# Reading side-chain changes in an antibody against a DUF2442 protein

A histidine sits on a strand of the target, a DUF2442 domain-containing protein from Burkholderiaceae, in a site rich in acids and arginines. The binder is an antibody Fv. All structures and outcomes here come from computation, not laboratory measurement.

Target: MINRVRPIAIAVTVEENSFTVHLKDGRTLRVPWRPYPNLLAATPQQKKAVRISAPGGGLHWDQLDEDISVRGLMRDAERRYLEERPKSVAVAVKVDINDL

Starting binder: VH: QVQLVQSGAEVKKPGASVKVSCKASGYTFTNYYMHWVRQAPGQGLEWMGRIDAKDGDTKYAPRLQDRVTMTRDTSTSTVYMELSSLRSEDTAVYYCARSKPNRKQGLDYWGQGTTVTVSS VL: DVVMTQSPLSLPVTLGQPASISCKSSQSLVDDDGDDLLNWFQQRPGQSPRRLIYEAAILYSGVPDRFSGSGSGTDFTLKISRVEAEDVGVYYCMQNLQLPYTFGQGTRLEIK

Modelled complex:
Amino acid sequence: MINRVRPIAIAVTVEENSFTVHLKDGRTLRVPWRPYPNLLAATPQQKKAVRISAPGGGLHWDQLDEDISVRGLMRDAERRYLEERPKSVAVAVKVDINDL
Amino acid sequence: QVQLVQSGAEVKKPGASVKVSCKASGYTFTNYYMHWVRQAPGQGLEWMGRIDAKDGDTKYAPRLQDRVTMTRDTSTSTVYMELSSLRSEDTAVYYCARSKPNRKQGLDYWGQGTTVTVSS
Amino acid sequence: DVVMTQSPLSLPVTLGQPASISCKSSQSLVDDDGDDLLNWFQQRPGQSPRRLIYEAAILYSGVPDRFSGSGSGTDFTLKISRVEAEDVGVYYCMQNLQLPYTFGQGTRLEIK
């Protein structure tokens, strides 16, 4: 049976065009708003109103009824990276599958 | 703001049919699935099936597939569940519940429930 | 069909104390992406079920963070860190990996 460790977010930094998830293992993941229409359409104040549920697997924008998994964010980011950067992507993709 | 409002309670005799409605508001109706789940008195929850509001595609629980029909009306944002050949064991509260087809979330919003009583 | 088994079926708890509910599935709930398709619901007396958790551990909006979910594969746990009076009700797990969706039998949480 595969032993899978869920990624743990410890902080979220919100910027105008993106937010950045800071993981317990030191990795960071910058996420653009565009793939998340409810977040994209939100005001700057609403975008900043994010919380991390214990133990760090979920991000929540309670005012927007948006609940996002950190593992799902990592998978979606990997997919976008593959779509945008043909030939140089293979090394980055392997990090998400087994380092958690 | 998401609301699912169901039709009122029904009393039926064995062998009859019942049609329960679920009117959705506060979101884009055609972008979501609608499910039906029932709960017999003092019992747990049983999934009955779901309909894709966009194209009307249905999936039914195998135990009920010969008796259940789900339809939708996009002009009124309403889903219908019809259960035929009613039996006393069909006495239950019937819930509609929404899900996102492109996400791994389960049933996120539920209607208030419709009591259906089947008695002779 | 995937069989979902909850324990305990009845859970008396003192106000302010933790509560823990187990849910076990007859087969793995891990999908092709490696996500656990396990949900938790709360049904307060006389009310419709209410969403709590999806993907085993992710809280929905508006769910208090005293609720948490854990586990993977076939073994899952719902925890309430400090039980409040409003937490009284029946808790259900549900798998949404394959049709038909199936629920556990429910765990009735009561204040003793």

Numbering runs sequentially along each chain. That histidine is target H60. The template is the best design so far, initially the starting binder.

## Variant 1

Q: Heavy-chain K100 in CDR-H3 has no steady target partner; light-chain A57 in CDR-L2 rests against target R6. After K100->R/A57->Y, does predicted binding go down?

A: No, it rises sharply, and this becomes the template. Heavy-chain R100 forms salt bridges with target D65, E66 and D67, while light-chain Y57 covers target R6 and P55. Charge pairing and broader packing may both contribute.

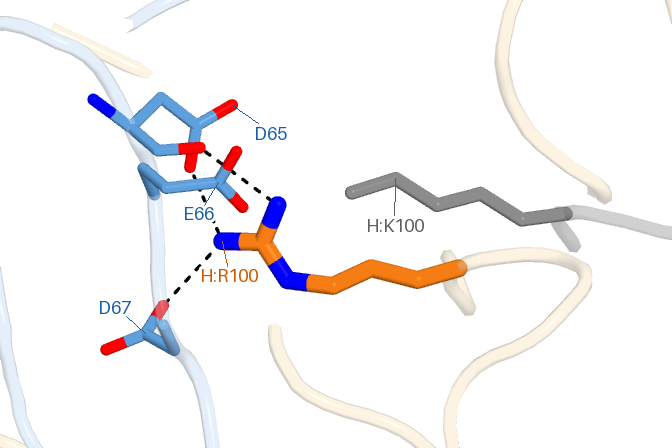
Heavy-chain K100->R beside target D65, E66 and D67, with the old side chain gray, the new orange and target residues blue. Only one of the repeated predictions is pictured each time, with dashes for its possible hydrogen bonds; a bond that most other predictions lack is treated as absent in the text.

## Variant 2

Q: Heavy-chain Q105 in CDR-H3 hydrogen-bonds to the backbone of target D67. Is Q105->T predicted to bind worse than the template?

A: No, better, and the change is kept. Threonine only grazes target D67, but light-chain Y54 now meets target H60. The shorter side chain may let its neighbours settle.

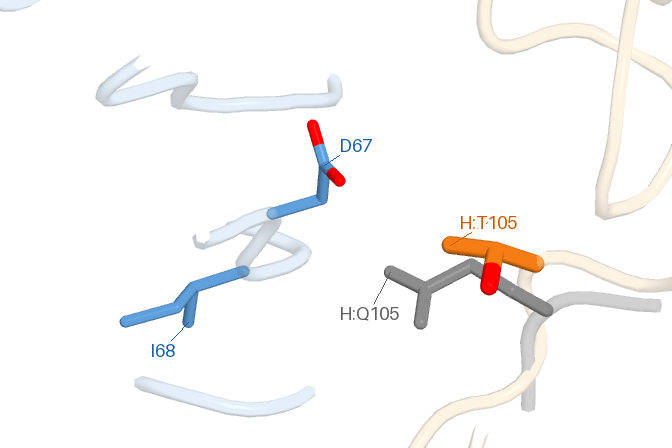
Heavy-chain Q105->T beside target D67 and I68.

## Variant 3

Q: Heavy-chain D108 in CDR-H3 lies near target D67. Light-chain L59 in CDR-L2 bonds through its backbone to target S53, A54 and H60. How does D108->P/L59->S stack up against the template?

A: Ahead in predicted binding, so both changes carry forward. Proline removes a likely repulsion between acids. Serine loses the target H60 bond but adds a side-chain hydrogen bond to target A54's backbone. Either change could explain the gain.

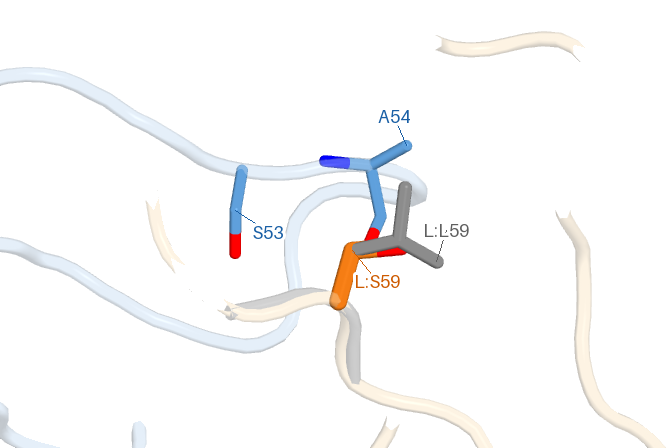
Light-chain L59->S beside target S53 and A54.

## Variant 4

Q: Heavy-chain R98 in CDR-H3 forms a salt bridge with target D65; light-chain I58 in CDR-L2 lies against target G57. After R98->Y/I58->K, does predicted binding drop?

A: Yes, steeply, and the template stays. No reliable pose emerges, so contacts cannot explain it. Losing a charge pair and putting charge at a packing position are both plausible costs.

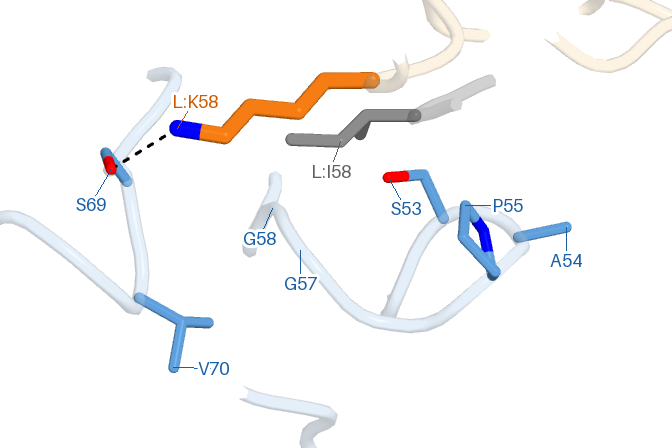
Light-chain I58->K near target P55, G57 and S69.

## Variant 5

Q: Light-chain I58 touches target G57. Is I58->L alone expected to bind worse than the template?

A: Yes, far worse, and it is dropped. Leucine reaches target G57 and S69, but light-chain Y57 leaves target P55, and light-chain S59 loses its packing and backbone pairing with target A54. Isoleucine's branching may hold the loop in register.

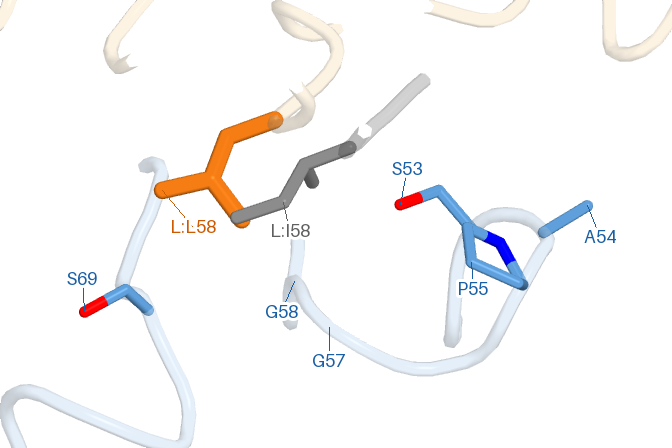
Light-chain I58->L near target A54, P55, G57 and S69.

## Variant 6

Q: Heavy-chain Y109 in CDR-H3 now only brushes target D65. How does Y109->K compare with the template in predicted binding?

A: Roughly level, so the template stands. Lysine also just brushes that acid, suggesting that an opposite charge offers little without close pairing.

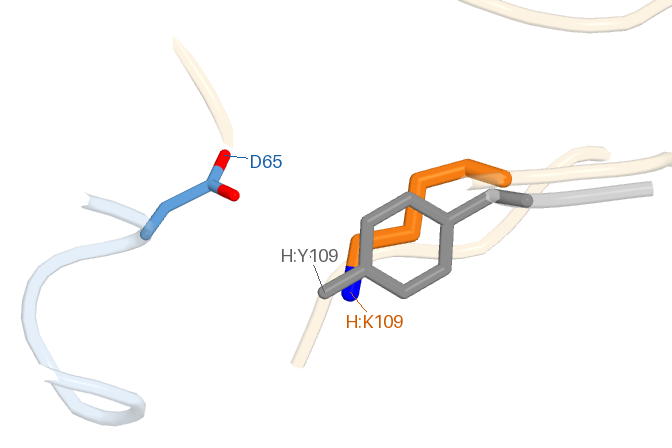
Heavy-chain Y109->K beside target D65.

## Variant 7

Q: Light-chain Y57 covers target R6 and P55, and light-chain S59 bonds to target S53 and A54. After Y57->G/S59->Q, does modelled binding weaken?

A: Yes, greatly, and neither change is kept. Glycine hardly reaches target R6 or P55, glutamine loses the hydrogen bonds to target A54, and light-chain D36 loses its salt bridge to target R6. Both changes may loosen the loop.

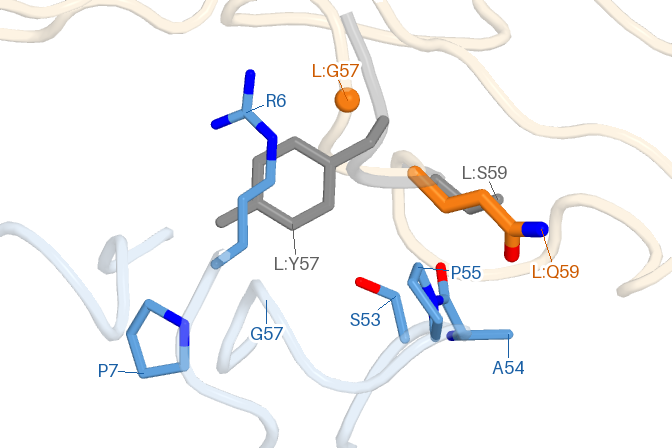
Light-chain Y57->G/S59->Q near target R6, S53, A54 and P55.

## Variant 8

Q: Light-chain Y57 leans on target R6 and P55. Is the reversion Y57->A predicted to bind worse than the template?

A: Yes, worse, so tyrosine stays. Alanine keeps target R6 but misses P55, and light-chain S59 loses its backbone pairing with target A54. This isolates a contribution from tyrosine, probably its ring lying against the proline.

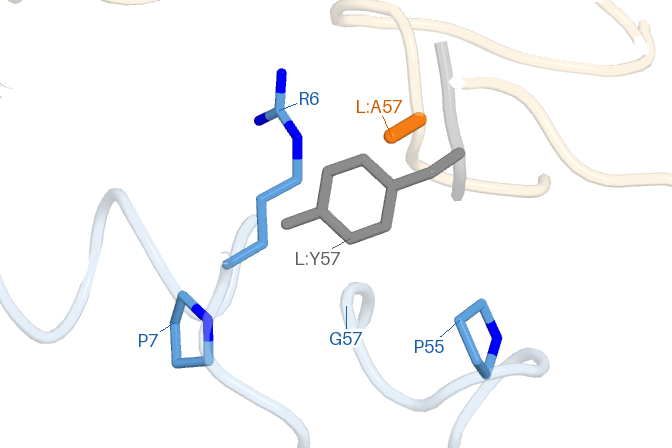
Light-chain Y57->A near target R6 and P55.

## Variant 9

Q: Heavy-chain Y27 in CDR-H1 makes glancing contact with target D65. Where does Y27->F stand against the template?

A: About level in predicted binding, and it is not adopted. Phenylalanine is equally peripheral, so the hydroxyl seems dispensable.

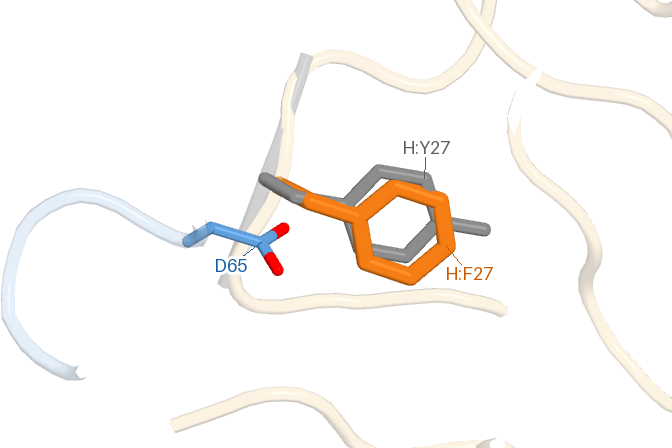
Heavy-chain Y27->F beside target D65.

## Variant 10

Q: Light-chain framework residue Y54 rests on target H60, and light-chain S59 bonds to target S53 and A54. After Y54->E/S59->M, does predicted binding fall?

A: Yes, a long way, and the template holds. The pose is too uncertain to read contacts from. Glutamate may be repelled by target D67, and methionine lacks serine's hydroxyl, but their effects cannot be separated.

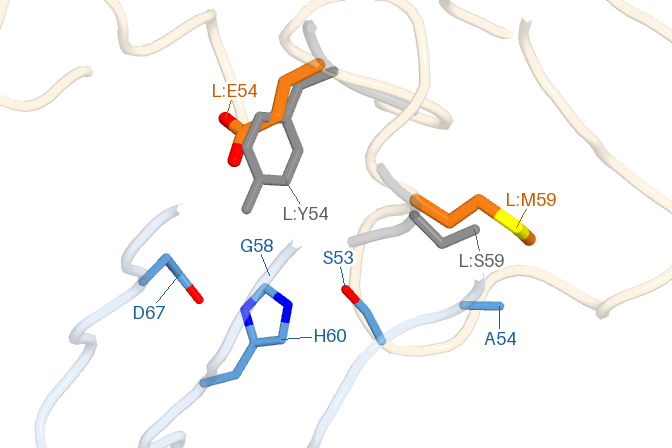
Light-chain Y54->E/S59->M near target S53, A54, H60 and D67.

## Variant 11

Q: Heavy-chain R103 in CDR-H3 pairs with target E66 and bonds to target D67's backbone; light-chain S59 holds target S53 and A54. Is R103->Y/S59->W predicted to bind worse than the template?

A: Yes, far worse, and both are discarded. Tyrosine scarcely meets target E66. Tryptophan spreads over target S53, A54 and P55 and bonds through its backbone to target H60, but serine's hydrogen bonds vanish. Added bulk apparently cannot replace the lost polar contacts.

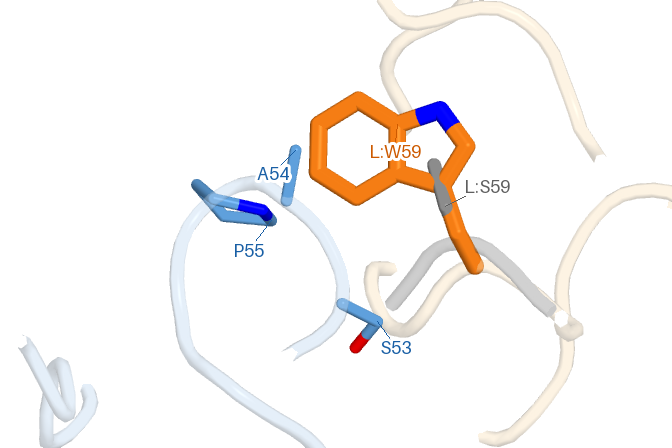
Light-chain S59->W beside target S53, A54 and P55.

## Variant 12

Q: Heavy-chain R100 bonds to target D65's backbone and forms a salt bridge with target E66. How does R100->L stack up against the template?

A: Behind it in computed binding, so arginine remains. Leucine finds no lasting partner, consistent with this acidic stretch favoring a long, charged hydrogen-bond donor.

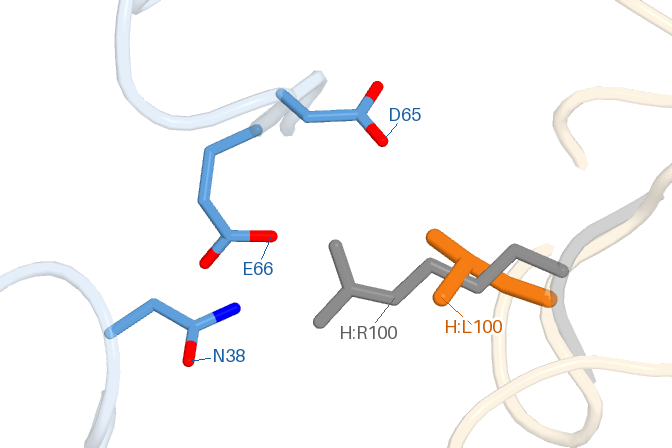
Heavy-chain R100->L near target N38, D65 and E66.

## Variant 13

Q: Light-chain S61 in CDR-L2 hydrogen-bonds to target R51 and D62 and touches target H60. After S61->D, does predicted binding go down?

A: Yes, it does, and serine stays. Aspartate gains a salt bridge with target R51 but sits close to target D62. A neutral hydroxyl probably suits these oppositely charged neighbours better.

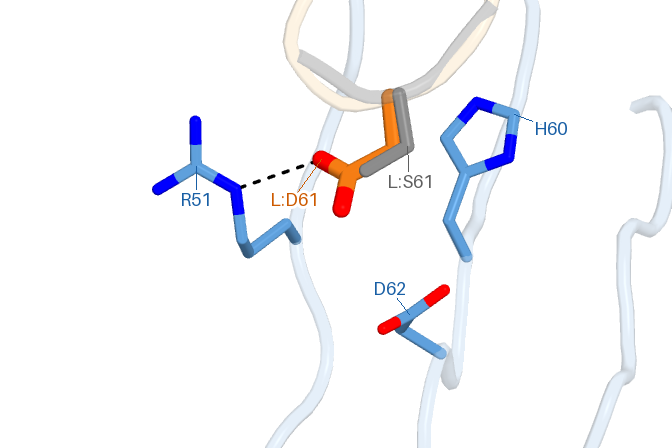
Light-chain S61->D beside target R51, H60 and D62.

## Variant 14

Q: Light-chain D31 in CDR-L1 has no consistent target contact. Is D31->N expected to bind worse than the template?

A: Yes, worse, and it is set aside. Asparagine makes no steady contact either, while heavy-chain R100 switches its salt bridging from target E66 to D65 and D67. The contacts offer no clear explanation.

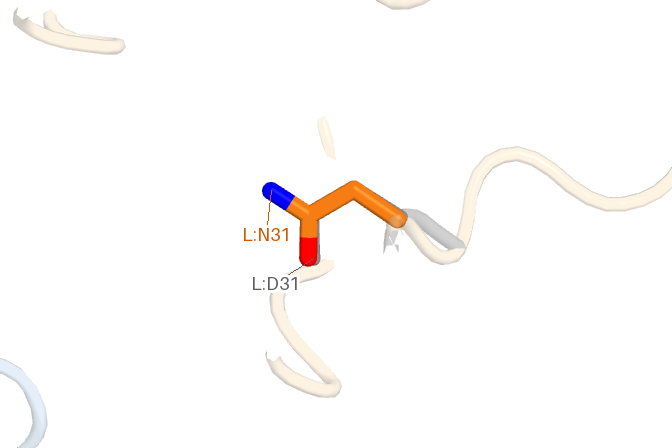
Light-chain D31->N, with no target residue near enough to draw.

## Variant 15

Q: Heavy-chain Y109 skims target D65, and light-chain E55 in CDR-L2 skims target S69. How does Y109->N/E55->S compare with the template?

A: Far behind in predicted binding, so neither is kept. Asparagine hydrogen-bonds to target D65, serine has no stable partner, and the pose shifts. Heavy-chain Y32, R98 and R100 lose their bonds to target D65, which may outweigh new salt bridges from light-chain R51 to target D65 and D67.

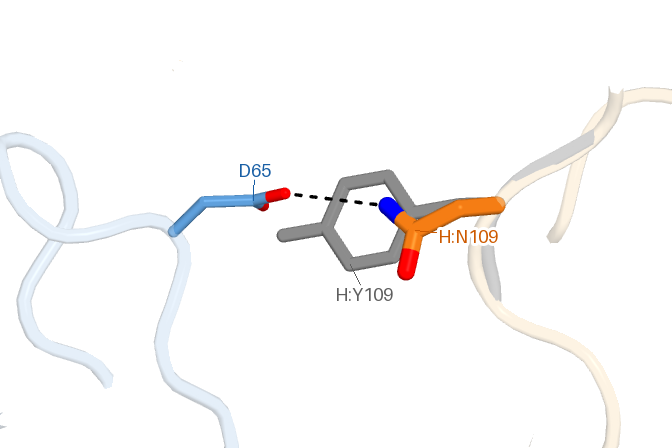
Heavy-chain Y109->N beside target D65, with the old binder laid onto the new pose.

## Variant 16

Q: Light-chain D33 in CDR-L1 forms a salt bridge with target R75; light-chain Y57 covers target R6 and P55. Is D33->Y/Y57->W predicted to bind worse than the template?

A: Yes, worse, and the template is unchanged. Light-chain Y33 still touches target R75 and bonds through its backbone to target R71, while tryptophan adds contact with target I8 and G57. The lost salt bridge or the larger ring could be responsible.

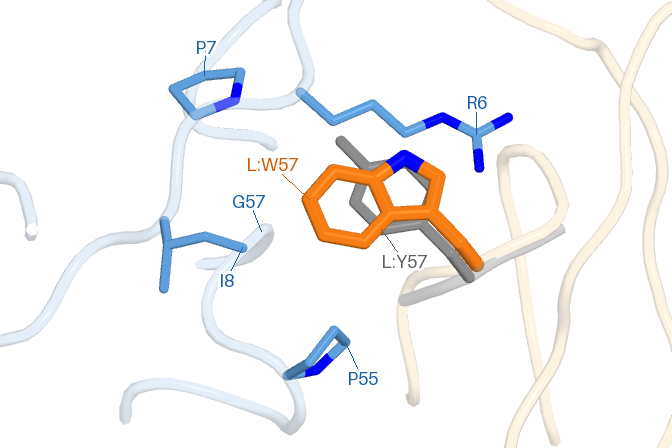
Light-chain Y57->W near target R6, I8, P55 and G57.

## What this target wants

Variant 3 is the overall best, with predicted binding far better than the start. It carries heavy-chain K100->R/Q105->T/D108->P and light-chain A57->Y/L59->S.

Final binder: VH: QVQLVQSGAEVKKPGASVKVSCKASGYTFTNYYMHWVRQAPGQGLEWMGRIDAKDGDTKYAPRLQDRVTMTRDTSTSTVYMELSSLRSEDTAVYYCARSRPNRKTGLPYWGQGTTVTVSS VL: DVVMTQSPLSLPVTLGQPASISCKSSQSLVDDDGDDLLNWFQQRPGQSPRRLIYEAYISYSGVPDRFSGSGSGTDFTLKISRVEAEDVGVYYCMQNLQLPYTFGQGTRLEIK

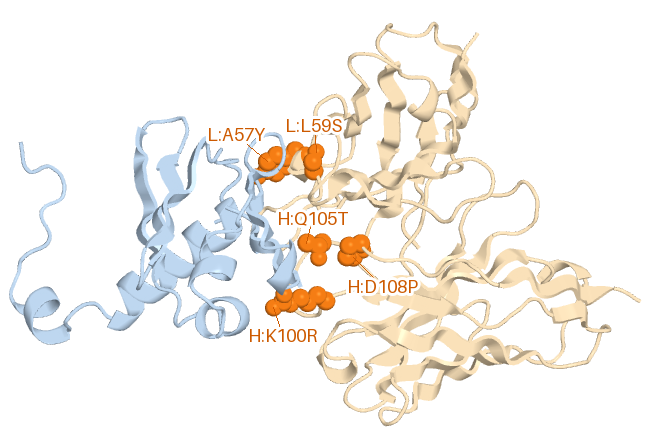
The final complex, target pale blue and binder pale orange, with side chains that differ from the start as orange spheres.

The predictions favor matching charges. Arginines at heavy-chain 98, 100 and 103 face target D65 to D67, although only position 100 is tested alone. Nearby, they favor threonine at heavy-chain 105 and possibly proline over an acid at 108. Light-chain D33, D35 and D36 meet the target's arginines R4, R6, R71 and R75, and light-chain D31 is preferred to asparagine for unclear reasons.

On the light chain, the predictions also favor precise shapes: tyrosine at 57, isoleucine at 58, and small hydroxyl side chains at 61 and probably 59, with Y54 against target H60. They argue against leucine at light-chain 58, an acid at 61, and trading salt bridges for bulk. Large residues at light-chain 59 also look risky, though each is tried alongside another change.